The starting design was a 71-residue minibinder directed at a DUF2004 domain-containing protein from Clostridiaceae.

Target sequence: MLDKNTIIQNLQNEGLDEIDEIEYDDEDVIVLNFFYTFDETELDAARQFANDNAEEEKTEDEWYEECFLPYLTDMAADNIKDIVDEIGEKFDLEGEFILYEMDRDYHDQCECILVLTKKGKDVDIEQILEEIEQ

Starting binder sequence: NPGVEILRIRIYVIQRKNGDALYLVIVTYRDSEGRRQRRRMRIPAAEFKNLSIPEAYRRLYELARELVAQQ

Folding the sequences together gives this model.
């Protein structure tokens, strides 16, 4: 039996925001939706990266779509992976996640779907994404 | 390809449980008959390990446009 409330509390303690459980018809699977919120230091680092790496001048689209938002996504992925790995060790689970494409108008957060399973359990995370986005 | 219009390119990052990451690229386009279509491709992040982040994303957008152009 998976201890959902304790798992969610641990994820909250790591700073993940707005954690919601998505119902899934398998007791060995937990599906969560949450946001990784960037602090100002992370946002400033991404801005500096984009300023340094956007070709020439820069269309605004190039600055956002090829540099700024991808950098934030990469940072979120790294941090979420560390958190998920720690949770997996603590609760003897495996985790996979999907990061949504970020929106330039709402770039302070990165949305994530996380699937936690008992070891050896296979789940099609892309199918879960499709069902959520229907 | 005349008559094909790309409507949207979405790039998701998927982190697998085995430690591998991949890009899921979904292209929504309107075909020559005006119908909405979706195409998907999956690119292991390791294929871009020698590229900077902007280089990787430029390549992803290029591949997305090529995927539709082959229709």
């Amino acid at each position: 039996m998976l201890d959902k409330n304790t798992i969610i509390q641990n994820l909250q303690n790591e700073g993940l925001d707005e954690i919601d459980e998505i119902e899934y018809d398998d007791e060995d699977v937990i599906v969560l939706n949450f946001f990784y919120t960037f602090d100002e230091t992370e946002l400033d680092a991404a801005r500096q990266f984009a300023n340094d790496n956007a070709e020439e001048e820069k269309t605004e689209d190039e600055w956002y779509e090829e540099c700024f938002l991808p950098y934030l996504t990469d940072m979120a992925a790294d941090n979420i992976k560390d958190i998920v790995d720690e949770i997996g060790e603590k609760f003897d689970l495996e985790g996979e996640f999907i990061l949504y494409e970020m929106d330039r108008d709402y770039h302070d957060q990165c949305e994530c779907i996380l699937v936690l399973t008992k070891k050896g359990k296979d789940v099609d995370i892309e199918q879960i994404l499709e069902e959520i986005e229907q | 390809n005349p008559g094909v219009e790309i409507l949207r390119i979405r790039i998701y990052v998927i982190q697998r449980k085995n430690g591998d990451a991949l890009y899921l690229v979904i292209v929504t386009y309107r075909d020559s008959e005006g119908r909405r279509q979706r195409r998907r491709m999956r690119i292991p992040a390791a294929e871009f390990k020698n590229l900077s982040i902007p280089e990787a994303y430029r390549r992803l957008y290029e591949l997305a446009r090529e995927l539709v152009a082959q229709q």

Every structure and effect on binding described here was computed, not measured.

The binder's first strand lay alongside a target strand, with binder V13 and Q15 hydrogen-bonded backbone to backbone with target L99 and F97. Binder Y12 and I14 both rested against target I98. Around this pairing, basic side chains met an acidic surface: binder K17 formed salt bridges with target E94 and D122, binder R40 with target E130, and binder R42 with target E126. The binder's first helix covered a separate patch, where its I53, P54 and Y57 sat against a surface that included target F49, C67, P70 and Y71.

Each variant carried a single swap made on the template, meaning the best design up to that point.

## Variant 1: Q15→M

Introducing Q15→M was predicted to raise binding. On the binder's first strand, methionine touched target K81 and F97 as glutamine had and kept the backbone bond to F97, while binder K17 lost its hold on target E96. A less polar side chain may have suited the aromatic neighbour in this setting, but the contacts showed no clear reason for the gain. M15 was carried forward.

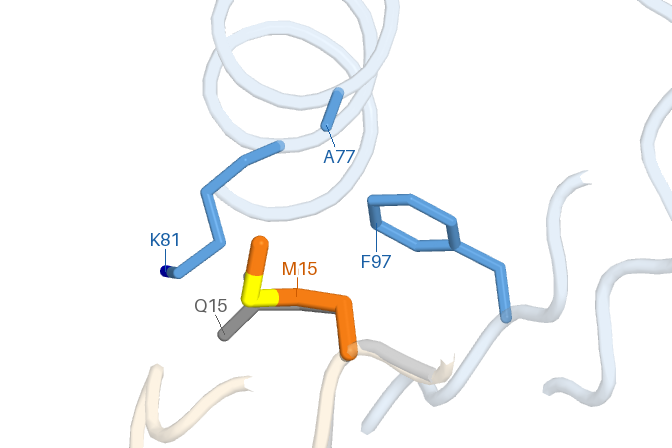
Q15→M beside target A77, K81 and F97, with the old side chain in gray, the new one in orange and target residues in blue. The close-ups each come from a single predicted structure, whose polar contacts are dashed; the text goes by what most predictions agree on, which may be fewer bonds.

## Variant 2: Y12→F

Y12→F was modelled as affinity-enhancing. In the template, this first-strand tyrosine lay against target I98, Y100 and L129 and hydrogen-bonded to target E133. Phenylalanine kept the nonpolar contacts and gave up the hydrogen bond, suggesting that the hydroxyl did not repay the cost of taking it out of water. This variant became the template.

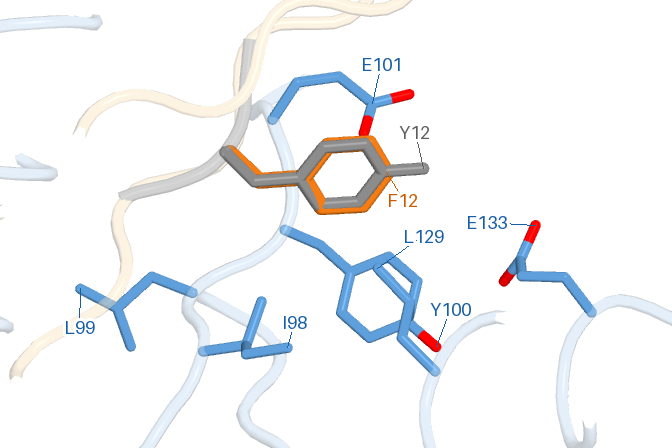
Y12→F among target I98, L99, Y100, E101, L129 and E133.

## Variant 3: R10→Q

The R10→Q variant was expected to bind about as readily as the template. Glutamine stayed against target E101 but lacked the first-strand arginine's salt bridge to target E133. Binder F12 also parted from target L129, and binder K17 lost its bridge to target D122. The contacts did not explain why these losses cost so little. R10 stayed.

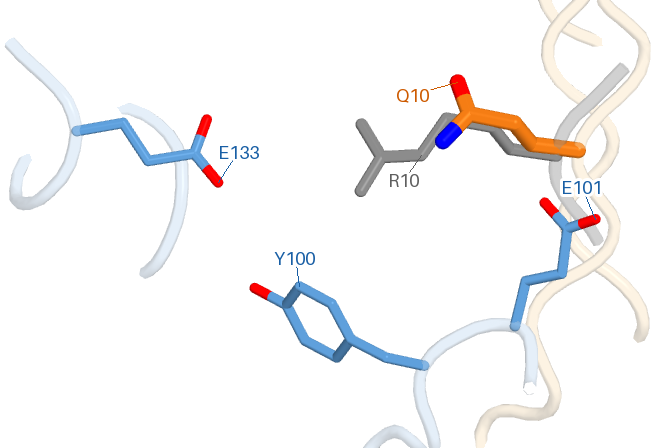
R10→Q with target Y100, E101 and E133.

## Variant 4: G19→Y

In a word, the prediction for G19→Y was worse. Glycine, on the binder's second strand, had only grazed target K81, whereas tyrosine leaned on it and hydrogen-bonded to target D85. Binder R16 also gained contact with target E96. However, binder R10 lost its bridge to target E133 and binder F12 left target L129, so fitting the ring in may have disturbed the interface elsewhere. Glycine was kept.

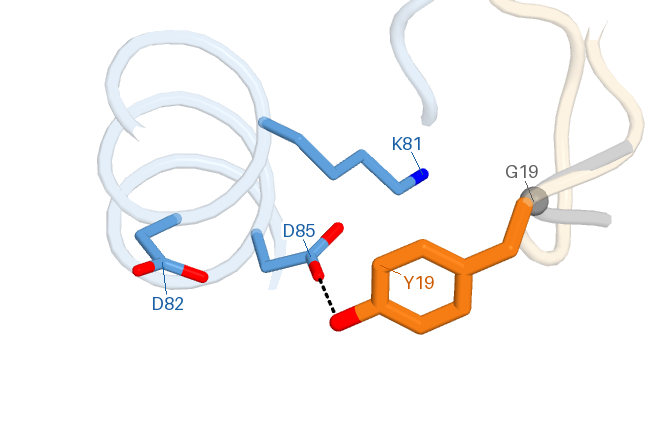
G19→Y near target K81, D82 and D85.

## Variant 5: I53→M

Introducing I53→M left predicted binding essentially intact. From the binder's first helix, both side chains reached target F49, P70, Y71 and D74, although binder M15 lost touch with target K81 in the variant. This largely nonpolar patch seemed to accept a flexible hydrophobic chain as well as a branched one. The template retained I53.

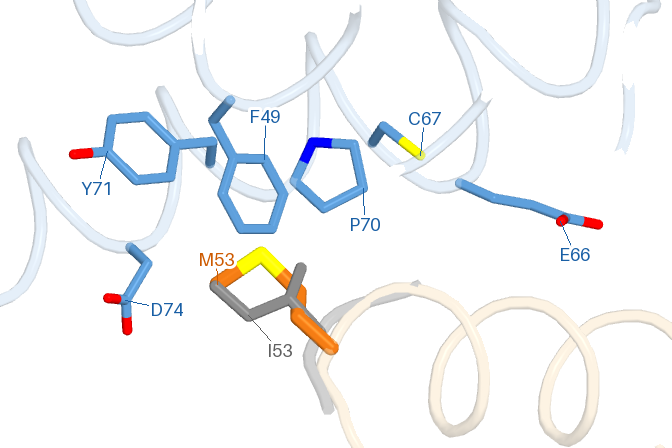
I53→M facing target F49, E66, C67, P70, Y71 and D74.

## Variant 6: R40→Y

R40→Y was computed to be affinity-lowering. Arginine on the binder's third strand had formed a salt bridge with target E130, and tyrosine found no lasting contact with the target. The likely cause was the loss of a long, positively charged side chain opposite an acidic helix face. The swap was dropped.

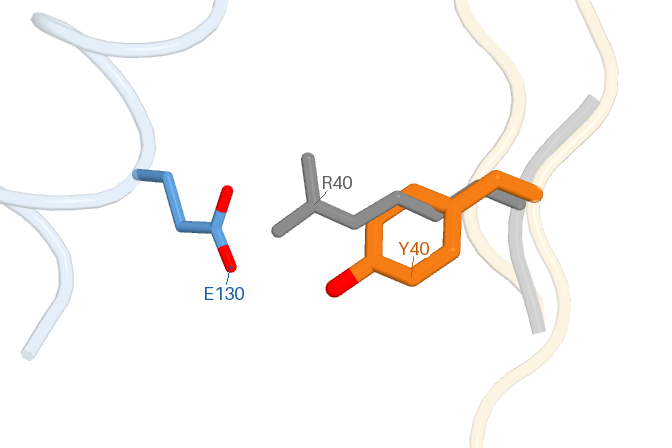
R40→Y opposite target E130.

## Variant 7: M15→W

The M15→W variant was predicted to bind less readily than the template. Tryptophan preserved methionine's contacts with target K81 and F97, including the backbone bond, and also reached target A77. Binder K17 regained a backbone hydrogen bond to target E96, but binder V13 came away from target T73. The bulky ring may have shifted how the strand sat, outweighing what it added. M15 remained.

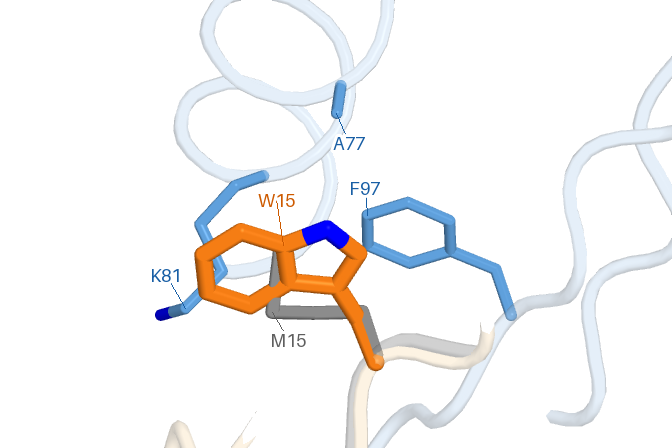
M15→W alongside target A77, K81 and F97.

## Variant 8: Y57→I

For Y57→I, the computed verdict was worse. Isoleucine kept the tyrosine's contact with target P70 and added one with target E66. Along the same binder helix, though, I53 lost target D74 and Y61 lost its hydrogen bond to target E65. A short, branched side chain perhaps supported the helix against the target less well than an aromatic ring. Y57 was kept.

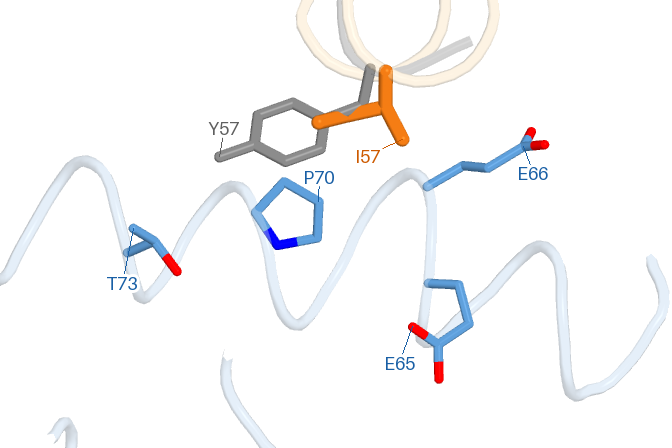
Y57→I with target E65, E66, P70 and T73.

## Variant 9: F12→L

Introducing F12→L raised predicted binding. Leucine still nestled against target I98 and Y100 but no longer reached target L129. A shorter reach alone could not account for the gain; possibly the smaller aliphatic chain fitted more easily beside the paired strands. L12 joined M15 in the template, in which binder R8 formed a salt bridge with target E101, and binder R10 bridged both target E101 and E133.

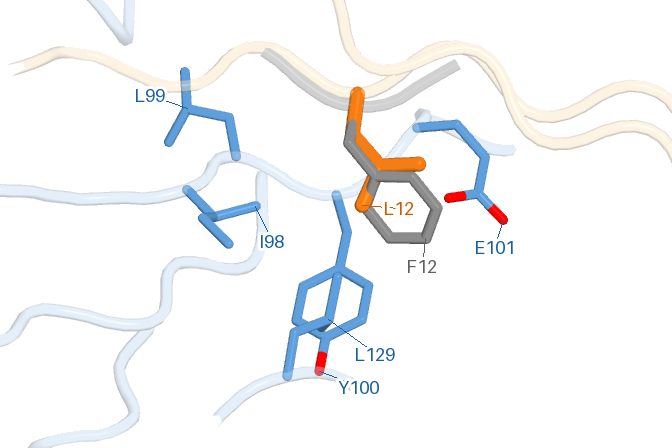
F12→L among target I98, L99, Y100, E101 and L129.

## Variant 10: R10→K

R10→K was modelled as strongly affinity-lowering. Lysine kept the positive charge and still touched target E101, yet the salt bridges to target E101 and E133 disappeared. A new backbone hydrogen bond from binder K17 to target E96 did not compensate. Arginine's longer reach and broad guanidinium group probably let it span these carboxylates in a way that lysine's amine could not. The template kept arginine.

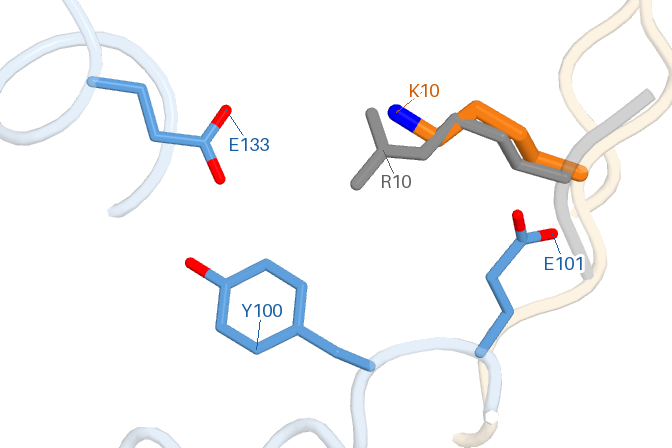
R10→K beside target Y100, E101 and E133.

## Variant 11: R16→M

The R16→M variant was expected to associate with the target about as well as the template did. Both side chains at this first-strand position merely brushed target G95 and E96, and binder K17 gained a backbone hydrogen bond to that glutamate. With the arginine so little engaged, removing its charge apparently cost little. The swap was not carried forward.

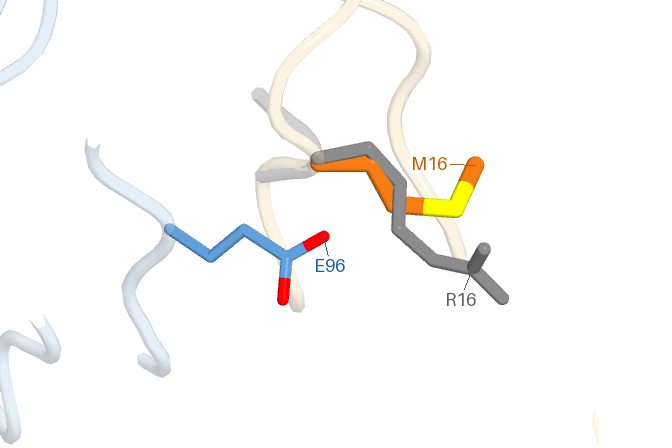
R16→M next to target E96.

## Variant 12: R16→H

The prediction for R16→H was, in short, neutral. Histidine made a hydrogen bond to target E96, which arginine had only skimmed. A polar bond at the rim of an interface competes with water, which may be why this one brought no clear benefit. R16 stayed in place.

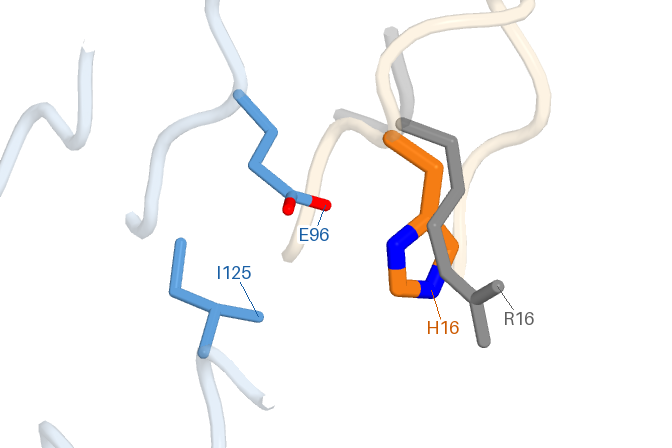
R16→H with target E96 and I125.

## Variant 13: R10→Y

Introducing R10→Y was predicted to lower binding sharply. Tyrosine made only glancing contact with target E101 and, being uncharged, could not replace the salt bridges to target E101 and E133. Binder R16 picked up a bridge to target E96, but that seemed a poor substitute for the charge pairing lost farther along the strand. The template was unchanged.

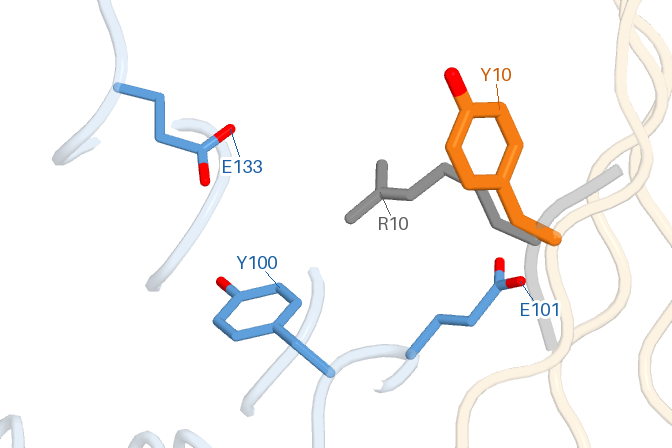
R10→Y near target Y100, E101 and E133.

## Variant 14: Y57→W

Y57→W was computed to be affinity-preserving. Tryptophan lay against target P70 just as tyrosine had, with no changes elsewhere. Aromatic faces often stack well on proline rings, and together with the isoleucine result this suggested that a flat ring mattered more here than the tyrosine hydroxyl. Y57 was retained.

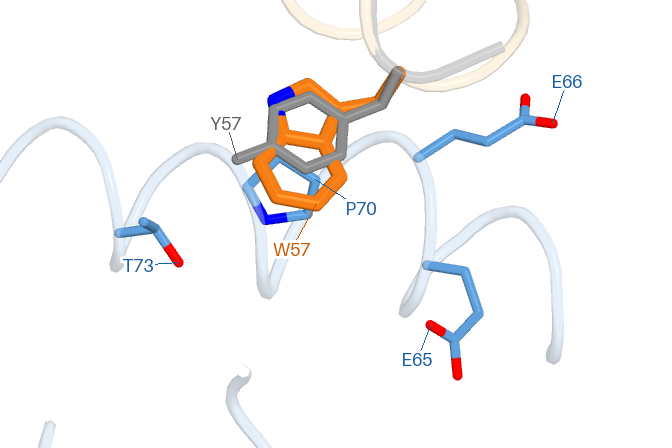
Y57→W facing target E65, E66, P70 and T73.

## Variant 15: M15→L

The M15→L variant was predicted to bind about as readily as the template. Methionine in this template touched target F97 but no longer target K81. Leucine touched both and kept the backbone bond to F97, while binder R16 gained a salt bridge to target E96. These additions made no clear difference, consistent with a site tolerant of medium-sized side chains. M15 stayed.

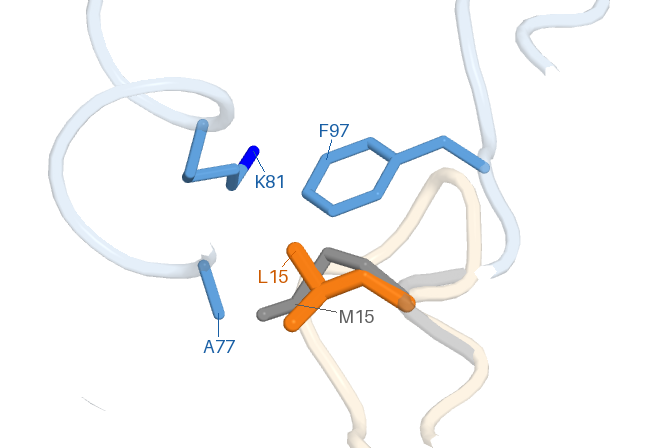
M15→L beside target A77, K81 and F97.

## Variant 16: R10→N

The computed outcome for R10→N came down to one word: worse. Asparagine hydrogen-bonded to target E101 in place of arginine's packing there and its salt bridges to target E101 and E133. That polar bond may explain why the penalty was smaller than with lysine or tyrosine. Glutamine had been tolerated, but on an earlier template in which arginine did not yet bridge target E101. The swap was discarded.

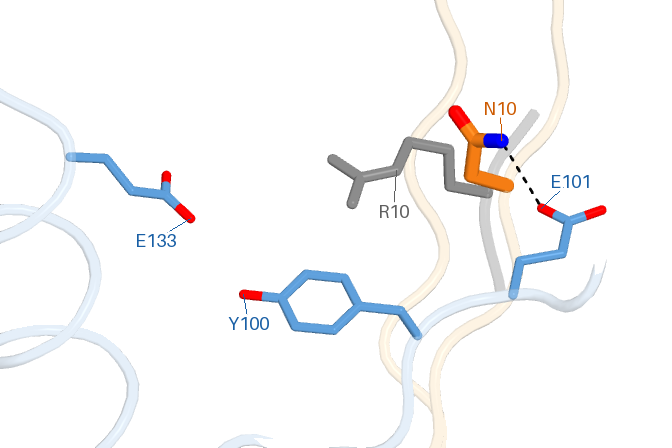
R10→N alongside target Y100, E101 and E133.

## Variant 17: M15→Q

Introducing M15→Q, a return to the starting residue, left predicted binding about the same. Glutamine kept the packing and backbone bond with target F97 and also touched target K81. Binder K17 regained its backbone bond to target E96, while binder V13 lost target T73. Methionine's earlier advantage did not reappear, so it may have depended on the surrounding sequence, which had since changed at binder position 12. The template kept M15.

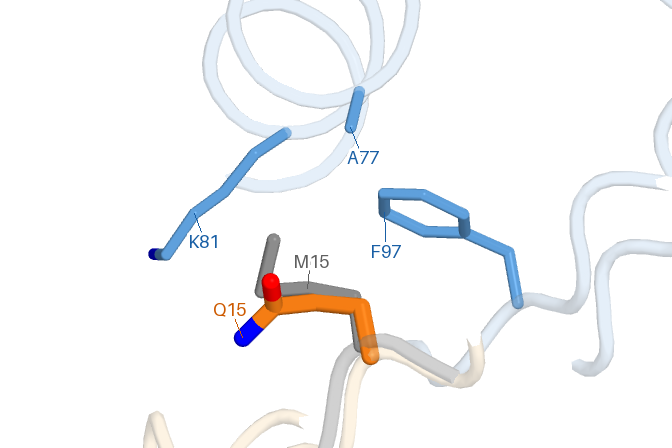
M15→Q with target A77, K81 and F97.

## Variant 18: K17→Y

K17→Y was modelled as affinity-lowering. This loop lysine had formed salt bridges with target E94 and D122 and hydrogen-bonded to the backbone of target K121. Tyrosine lost those links, though it still lay against target E94 and E96 and made backbone hydrogen bonds to target K81 and E96. Binder R16 also moved against target E96 and bridged it. The acidic cluster appeared to need the lysine's charge more than these replacements, and K17 was kept.

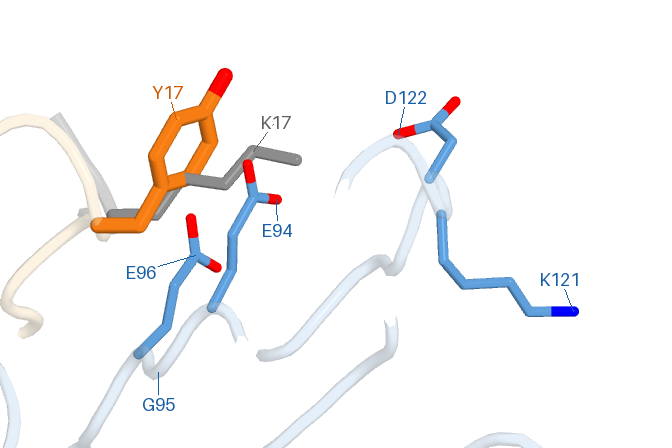
K17→Y among target E94, G95, E96, K121 and D122.

## Variant 19: L12→K

The L12→K variant was expected to bind less readily than the template. Lysine maintained leucine's contacts with target I98 and Y100 and added a salt bridge to target E101. Meanwhile, binder R8 lost its own bridge to that glutamate, and binder R10 lost its bridge to target E133. The added charge probably competed with the arginines already serving this patch. L12 remained.

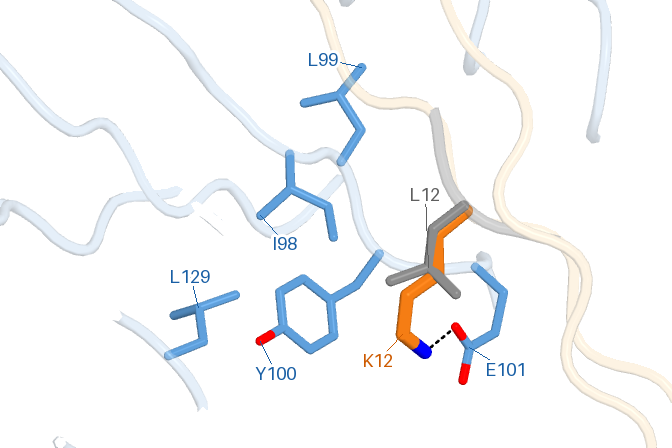
L12→K near target I98, L99, Y100, E101 and L129.

## The final design

The best design overall was variant 9, which differed from the start by Y12→L, reached by way of phenylalanine, and Q15→M. It was predicted to bind far better than the starting design, and its interface was modelled with confidence.

Final binder sequence: NPGVEILRIRILVIMRKNGDALYLVIVTYRDSEGRRQRRRMRIPAAEFKNLSIPEAYRRLYELARELVAQQ

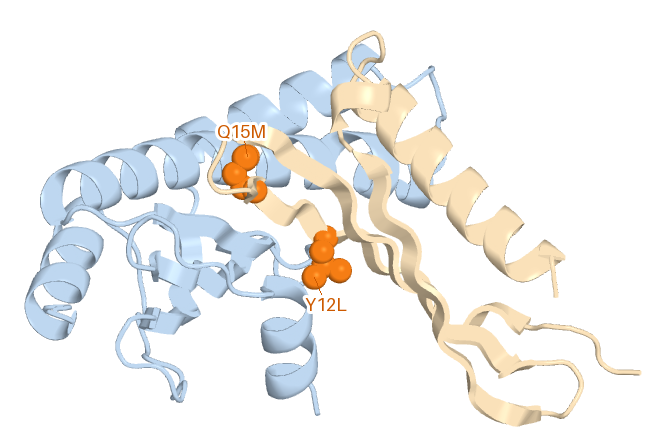
The whole final complex, with the target in pale blue, the binder in pale orange and the side chains changed from the start as orange spheres.

## What this target wants from a binder

The predictions favored a binder strand paired with target F97 and L99 through the backbone of binder positions 15 and 13, with nonpolar side chains at 12 and 14 covering target I98. At binder position 12, leucine did better than phenylalanine, which did better than tyrosine. Position 15 accepted methionine, leucine or glutamine once L12 was present, whereas tryptophan had been unfavorable on an earlier template. Binder V13 and I14 were never varied, so their importance rested on contacts alone.

Around that strand, the predictions favored well-placed positive charges: binder R10 for target E101 and E133, binder K17 for target E94 and D122, and binder R40 for target E130. Position 10 was the most sensitive one tested in the final design, where even lysine was a very poor substitute. On the binder helix, the favored residues were a hydrophobic isoleucine or methionine at 53 and an aromatic tyrosine or tryptophan at 57, against target P70. Binder position 16 tolerated both replacements tried.

The changes to avoid, by these predictions, were replacing the salt-bridging residues at binder positions 10, 17 and 40, placing a competing lysine at 12, adding a large ring at 15 or 19, and trading the ring at 57 for isoleucine. Several unfavorable swaps gained contacts locally while established ones broke elsewhere, so an added contact was a poor guide unless the rest of the interface held.